# A minibinder against a CHRD domain-containing protein

The target is a CHRD domain-containing protein from Oxalobacteraceae.

Target sequence: MTGCGMMEKVGLGGSKPTTTTLSGANEVPAVTTKASGKSTITVADDRTVSGSVIIDDMVATAAHIHRGASGQNGPVMIPLSKTSDKVFSVPANTRLTDAQYADYKAGNLYVNVHSTAHPAGEIRVQLKP

Starting binder: SNSMAETLRFIRRNMKKFIKEIANQEYSEETFIQPGENFLRVLRKKAGLKPVPKKRLRRILKRYYKKYLKERKKYLKEQKKKKQQQ

Every structure and outcome here is a model's prediction, and none has been measured.

## The binder's second helix and the target's Thr61 and Thr116

Round 1 changes the binder's phenylalanine 39 to methionine. As far as binding goes, this is predicted to be detrimental. Phe39, in the second helix, rests against the target's Thr116 and Pro119, whereas the variant cannot be placed with confidence. A flexible chain probably covers that patch less well than a flat ring. The starting design stays.

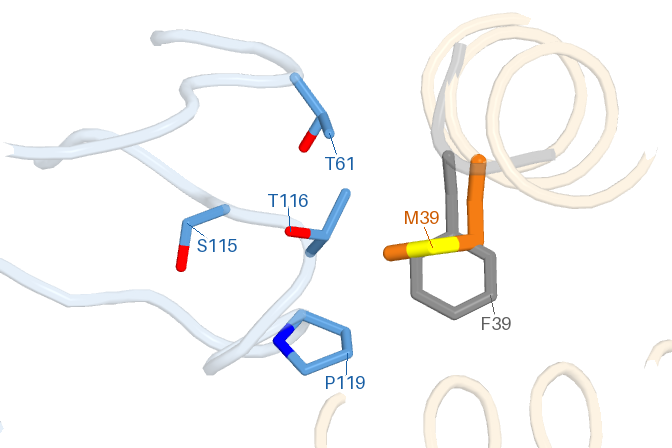
Phenylalanine 39 to methionine, overlaid on the earlier pose near target Thr116 and Pro119, with the old side chain gray, the new one orange and target residues blue. Only one of the repeated predictions is pictured each time, with dashes for its possible hydrogen bonds; the text goes by what most predictions agree on, which may be fewer bonds.

Round 2 changes tyrosine 27 to phenylalanine and asparagine 38 to phenylalanine. This sequence is predicted to bind more loosely and is dropped. Tyr27, in a binder loop, lies against the target's Val76, and Asn38 hydrogen-bonds to the backbone of target Thr61. The variant's pose is uncertain. A ring at 38 may crowd Thr61, but the edits cannot be separated.

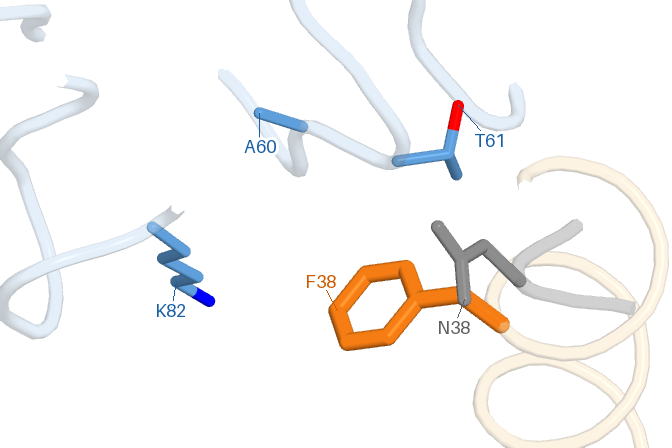
Asparagine 38 to phenylalanine, overlaid on the earlier pose near target Ala60 and Thr61.

Round 3 changes asparagine 38 to glycine. Predicted affinity increases, making this the best design so far. Gly38 gives up the hydrogen bond and only grazes Thr61, but the binder's Gln34 now hydrogen-bonds to target His64, and Pro35 settles against the same ring. Removing the side chain probably lets the helix sit closer.

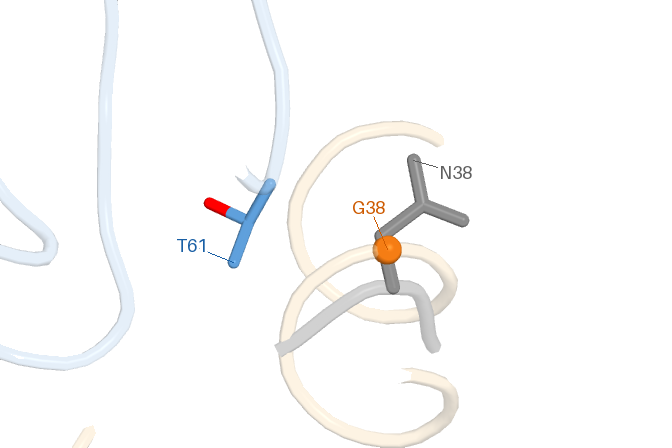
Asparagine 38 to glycine, beside target Thr61.

## The target's loops around Asn73 and Pro119

Round 4 changes glutamate 21 to glutamine and glutamine 25 to threonine. For binding, the pair is predicted to be strongly beneficial, and both are carried forward. Residue 21, in the first helix, stays against target Pro119 while losing its charge. In the loop, Gln25 contacts target Asn73 and Ala120 and hydrogen-bonds to the latter's backbone, whereas Thr25 only brushes His66, Asn73 and Gly74. These contacts don't explain the gain, and neither edit can claim it alone.

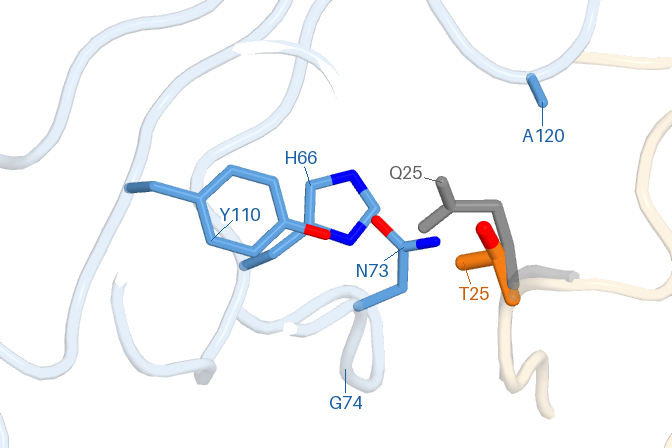
Glutamine 25 to threonine, near target His66, Asn73, Gly74 and Ala120.

Round 5 changes leucine 43 to proline. The sequence is expected to bind far more loosely than the best design so far, and is discarded. Leu43 leans on target Thr116, while the variant has no reliable pose. Proline lacks the amide hydrogen a helix needs, so it probably distorts the second helix too.

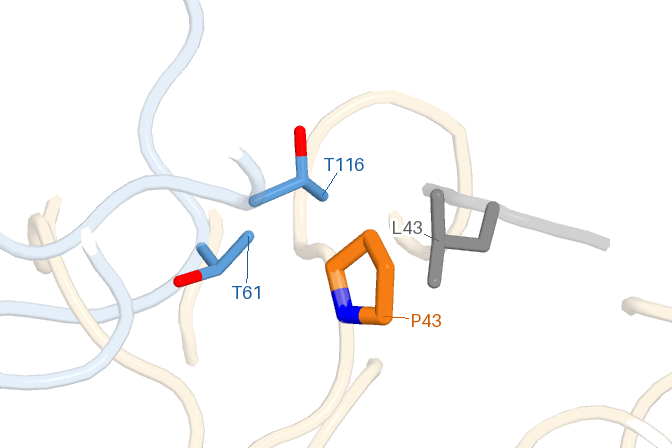
Leucine 43 to proline, overlaid on the earlier pose near target Thr61 and Thr116.

Round 6 changes phenylalanine 39 to tyrosine. Predicted affinity is roughly maintained, and Phe39 stays. Tyrosine covers the same target residues, Thr116 and Pro119, which suggests that the ring does the work and the hydroxyl is merely tolerated.

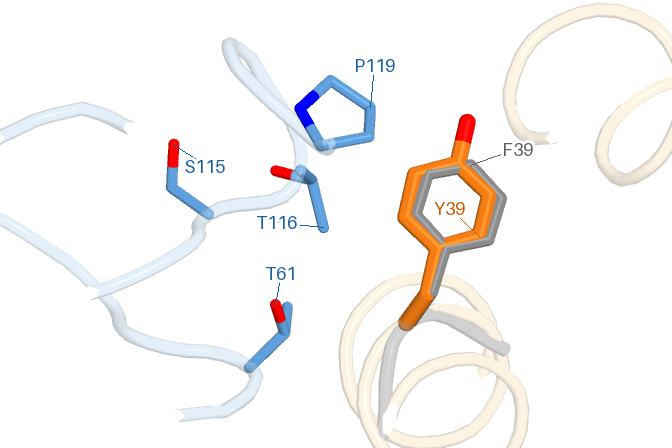
Phenylalanine 39 to tyrosine, near target Thr116 and Pro119.

Round 7 changes phenylalanine 18 to serine and asparagine 24 to valine. The modelled effect on binding is severely detrimental, and neither is kept. Phe18, in the first helix, sits against target Pro119, and Asn24, in the loop, hydrogen-bonds to the backbone of target Val28. The variant finds no convincing placement. Serine has no ring and valine no polar side chain, so either loss could be responsible.

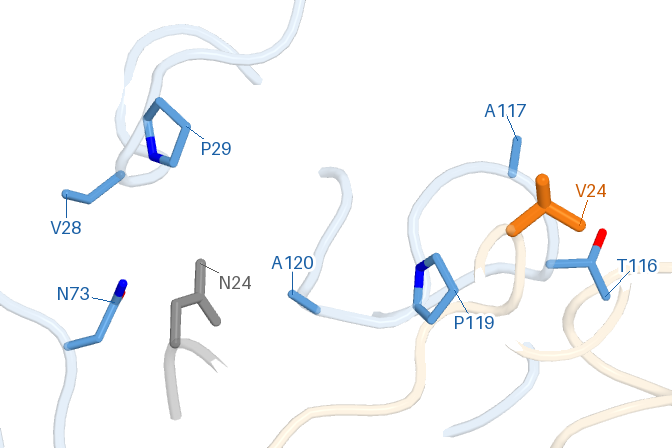
Asparagine 24 to valine, overlaid on the earlier pose near target Val28, Pro29 and Asn73.

## From the target's His64 to Pro119

Round 8 changes glutamine 34 to glutamate. This sequence is predicted to bind more tightly and becomes the best design so far. Going into this round, Gln34 in the second helix only skims target His64, Pro79 and Leu80. Glu34 makes a hydrogen bond to His64, plausibly because a carboxylate is a stronger acceptor than an amide for the histidine's NH.

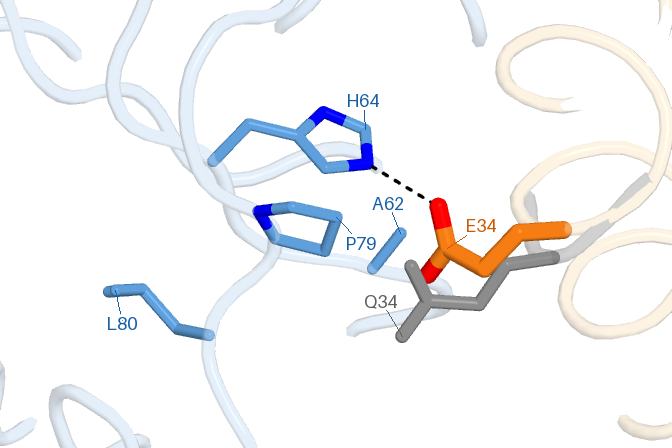
Glutamine 34 to glutamate, near target His64, Pro79 and Leu80.

Round 9 changes glutamate 26 to aspartate and phenylalanine 39 to serine. Computed affinity falls sharply, and both are dropped. The loop's Glu26 lies along target Pro75, which Asp26 hardly reaches. Ser39 loses Pro119 and makes only glancing contact with target Thr61 and Thr116. Given the methionine result, I suspect the missing ring, though this round cannot isolate it.

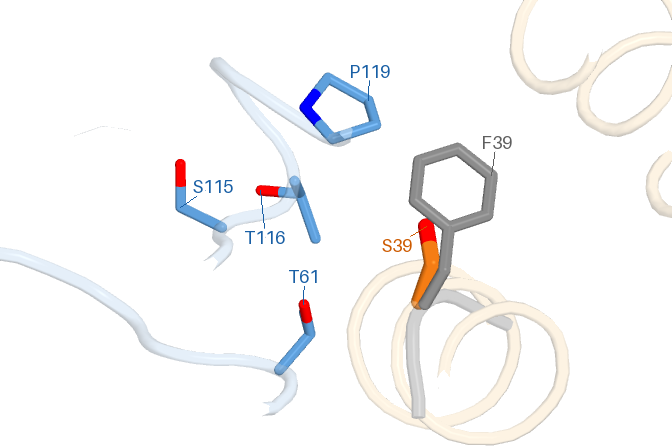
Phenylalanine 39 to serine, near target Thr61, Thr116 and Pro119.

Round 10 changes phenylalanine 39 to lysine. As far as binding goes, this is predicted to be highly detrimental, so Phe39 remains. The ring's contacts with target Thr116 and Pro119 give way to an unresolved pose. Lysine probably suits this uncharged patch poorly, bringing a charge and no flat face.

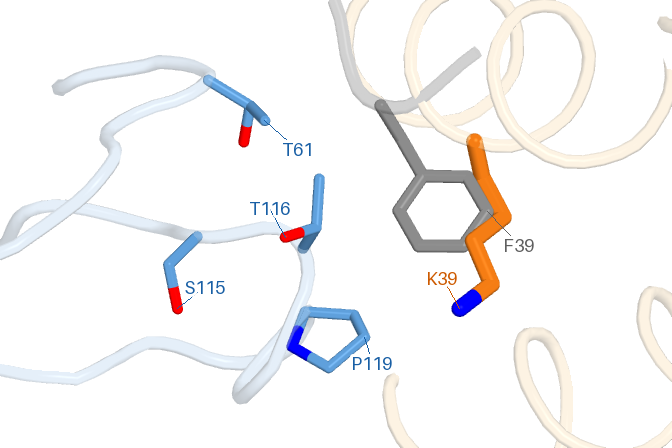
Phenylalanine 39 to lysine, near target Thr116 and Pro119.

Round 11 changes isoleucine 22 to threonine and leucine 57 to methionine. The sequence is predicted to bind much more loosely and is set aside. Ile22, in the first helix, presses on target Pro119, whereas Thr22 merely brushes Ala120. The binder's Gln21 shifts from Pro119 to Asn73 and Ala120, and Thr25 meets Gly74, while Asn24 loses its bond to Val28 and Glu26 leaves Pro75. Residue 57, in the third helix, has no steady target contact either way. The smaller, more polar residue at 22 is the likelier cause, although an indirect effect from 57 remains possible.

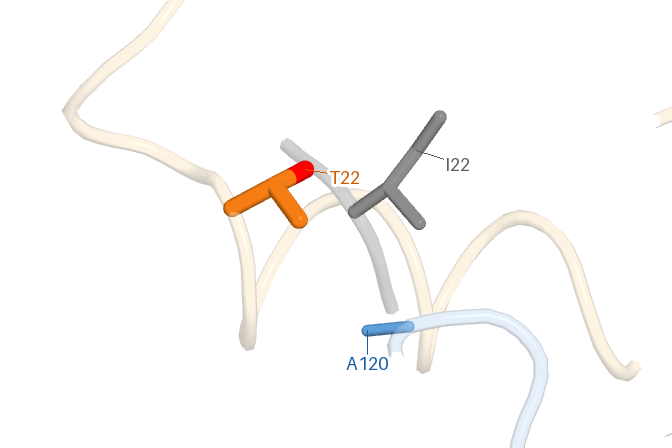
Isoleucine 22 to threonine beside target Ala120, with the old binder overlaid on the new pose.

Round 12 returns to phenylalanine 39 to tyrosine, now with Glu34 present. Predicted affinity is about level with the best design so far, which stays. The ring again covers target Thr116 and Pro119. The binder's Lys46 gains a hydrogen bond to Thr116, with no evident benefit.

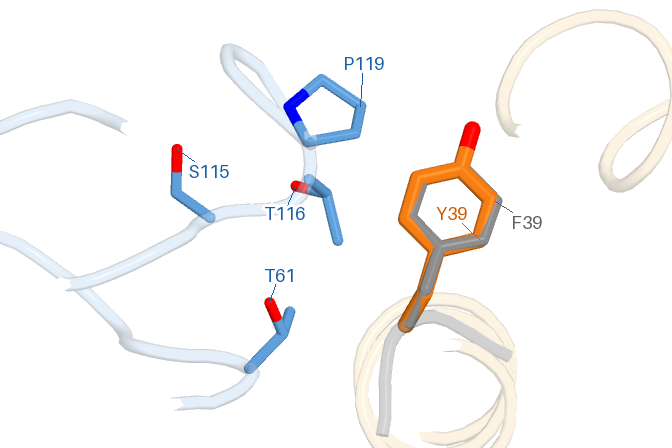
Phenylalanine 39 to tyrosine, with target Thr61, Ser115, Thr116 and Pro119.

Round 13 changes glutamate 34 to serine and phenylalanine 39 to arginine. For binding, the pair is computed to be very detrimental, and it is dropped. No dependable pose emerges. Serine is probably too short to take over the bond to target His64, and arginine, like lysine, brings charge to Thr116 and Pro119. Both may contribute.

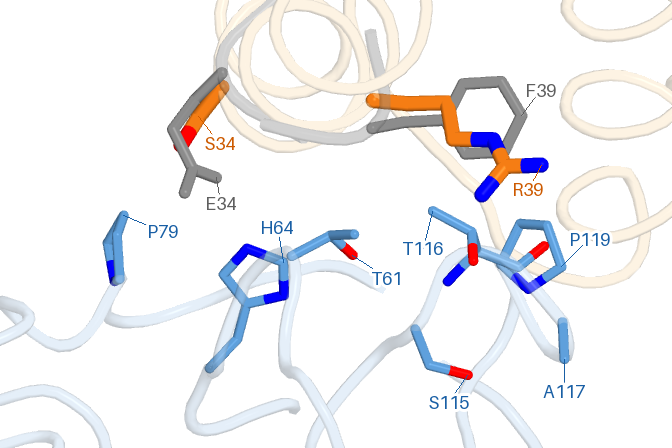
Glutamate 34 to serine and phenylalanine 39 to arginine, overlaid on the earlier pose near target His64, Thr116 and Pro119.

## The binder's first helix and the adjoining loop

Round 14 changes tyrosine 27 to alanine. The sequence is predicted to bind about as tightly as before, and Tyr27 is retained. Alanine gives up the contact with target Val76, so that contact apparently contributes little. In hindsight, this points toward Phe38 as the problem in round 2.

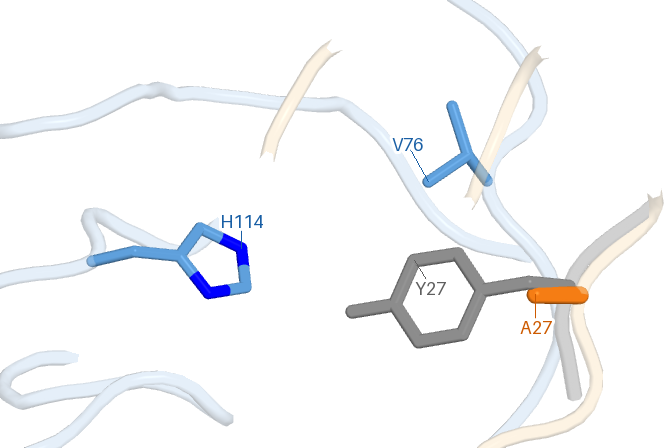
Tyrosine 27 to alanine, near target Val76 and His114.

Round 15 changes glutamine 21 to leucine and isoleucine 22 to glycine. Modelled affinity drops steeply, and neither is kept. Both original residues lie against target Pro119, and the variant cannot be positioned reliably. Glycine removes a hydrophobic side chain and may loosen the helix, consistent with round 11, but Leu21 could share the blame.

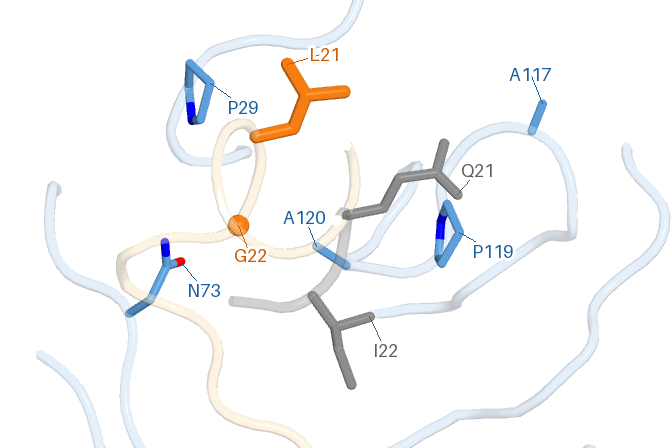
Glutamine 21 to leucine and isoleucine 22 to glycine, overlaid on the earlier pose near target Pro119 and Ala120.

Round 16 changes asparagine 24 to glutamate. The predicted effect on binding is strongly detrimental, so Asn24 stays. Glu24 hydrogen-bonds to target Asn73 in place of the Val28 backbone. Asparagine's short amide can donate a hydrogen bond, which neither a carboxylate nor valine's side chain can, and that may be what this site requires.

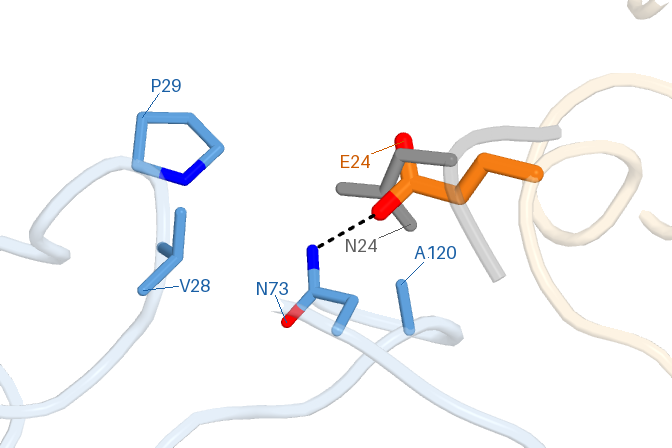
Asparagine 24 to glutamate, near target Val28 and Asn73.

Round 17 changes glutamate 26 to aspartate and arginine 41 to lysine. The sequence is expected to bind with much the same tightness, and is not adopted. Asp26 keeps the contact with target Pro75, while residue 41, in the second helix, has no lasting target contact in either form. This strengthens the case against Ser39 in round 9.

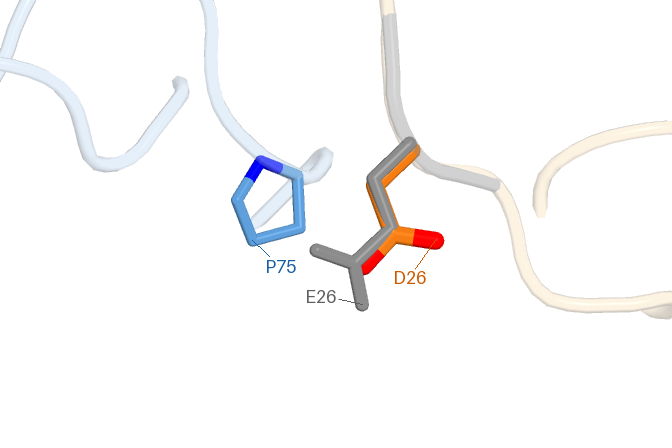
Glutamate 26 to aspartate, beside target Pro75.

## What this target wants from a binder

The best design overall comes from round 8 and carries glutamate 21 to glutamine, glutamine 25 to threonine, glutamine 34 to glutamate and asparagine 38 to glycine. It is predicted to bind far better than the start, with a confidently modelled interface.

Final binder: SNSMAETLRFIRRNMKKFIKQIANTEYSEETFIEPGEGFLRVLRKKAGLKPVPKKRLRRILKRYYKKYLKERKKYLKEQKKKKQQQ

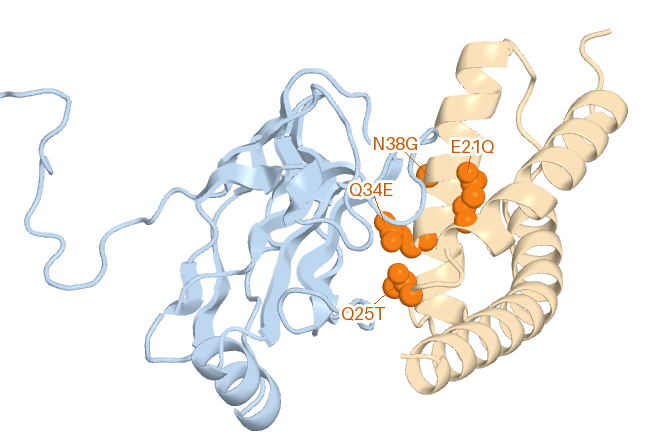
The whole final complex, with the target pale blue, the binder pale orange and side chains that differ from the start as orange spheres.

The predictions favor a largely hydrophobic cover over the target's Thr116 and Pro119. Binder position 39 needs an aromatic ring, either phenylalanine or tyrosine. Phe18 and Ile22 meet Pro119, and Val42 and Leu43 meet Thr116, although 18 and 22 are only changed alongside other edits and 42 is untested.

Around that core, the predictions favor asparagine at 24 for the target's Val28 backbone, glutamate at 34 for His64, and glycine at 38, which appears to let Pro35 reach His64 too. Gln21 and Thr25 are favored as a pair. The binder's loop is more forgiving near target Pro75 and Val76, accepting aspartate at 26 and alanine at 27.

They argue against small, flexible or charged residues at 39, proline at 43 and glutamate at 24, and more tentatively against bulk at 38 or trimming the hydrophobic side chains at 18 and 22.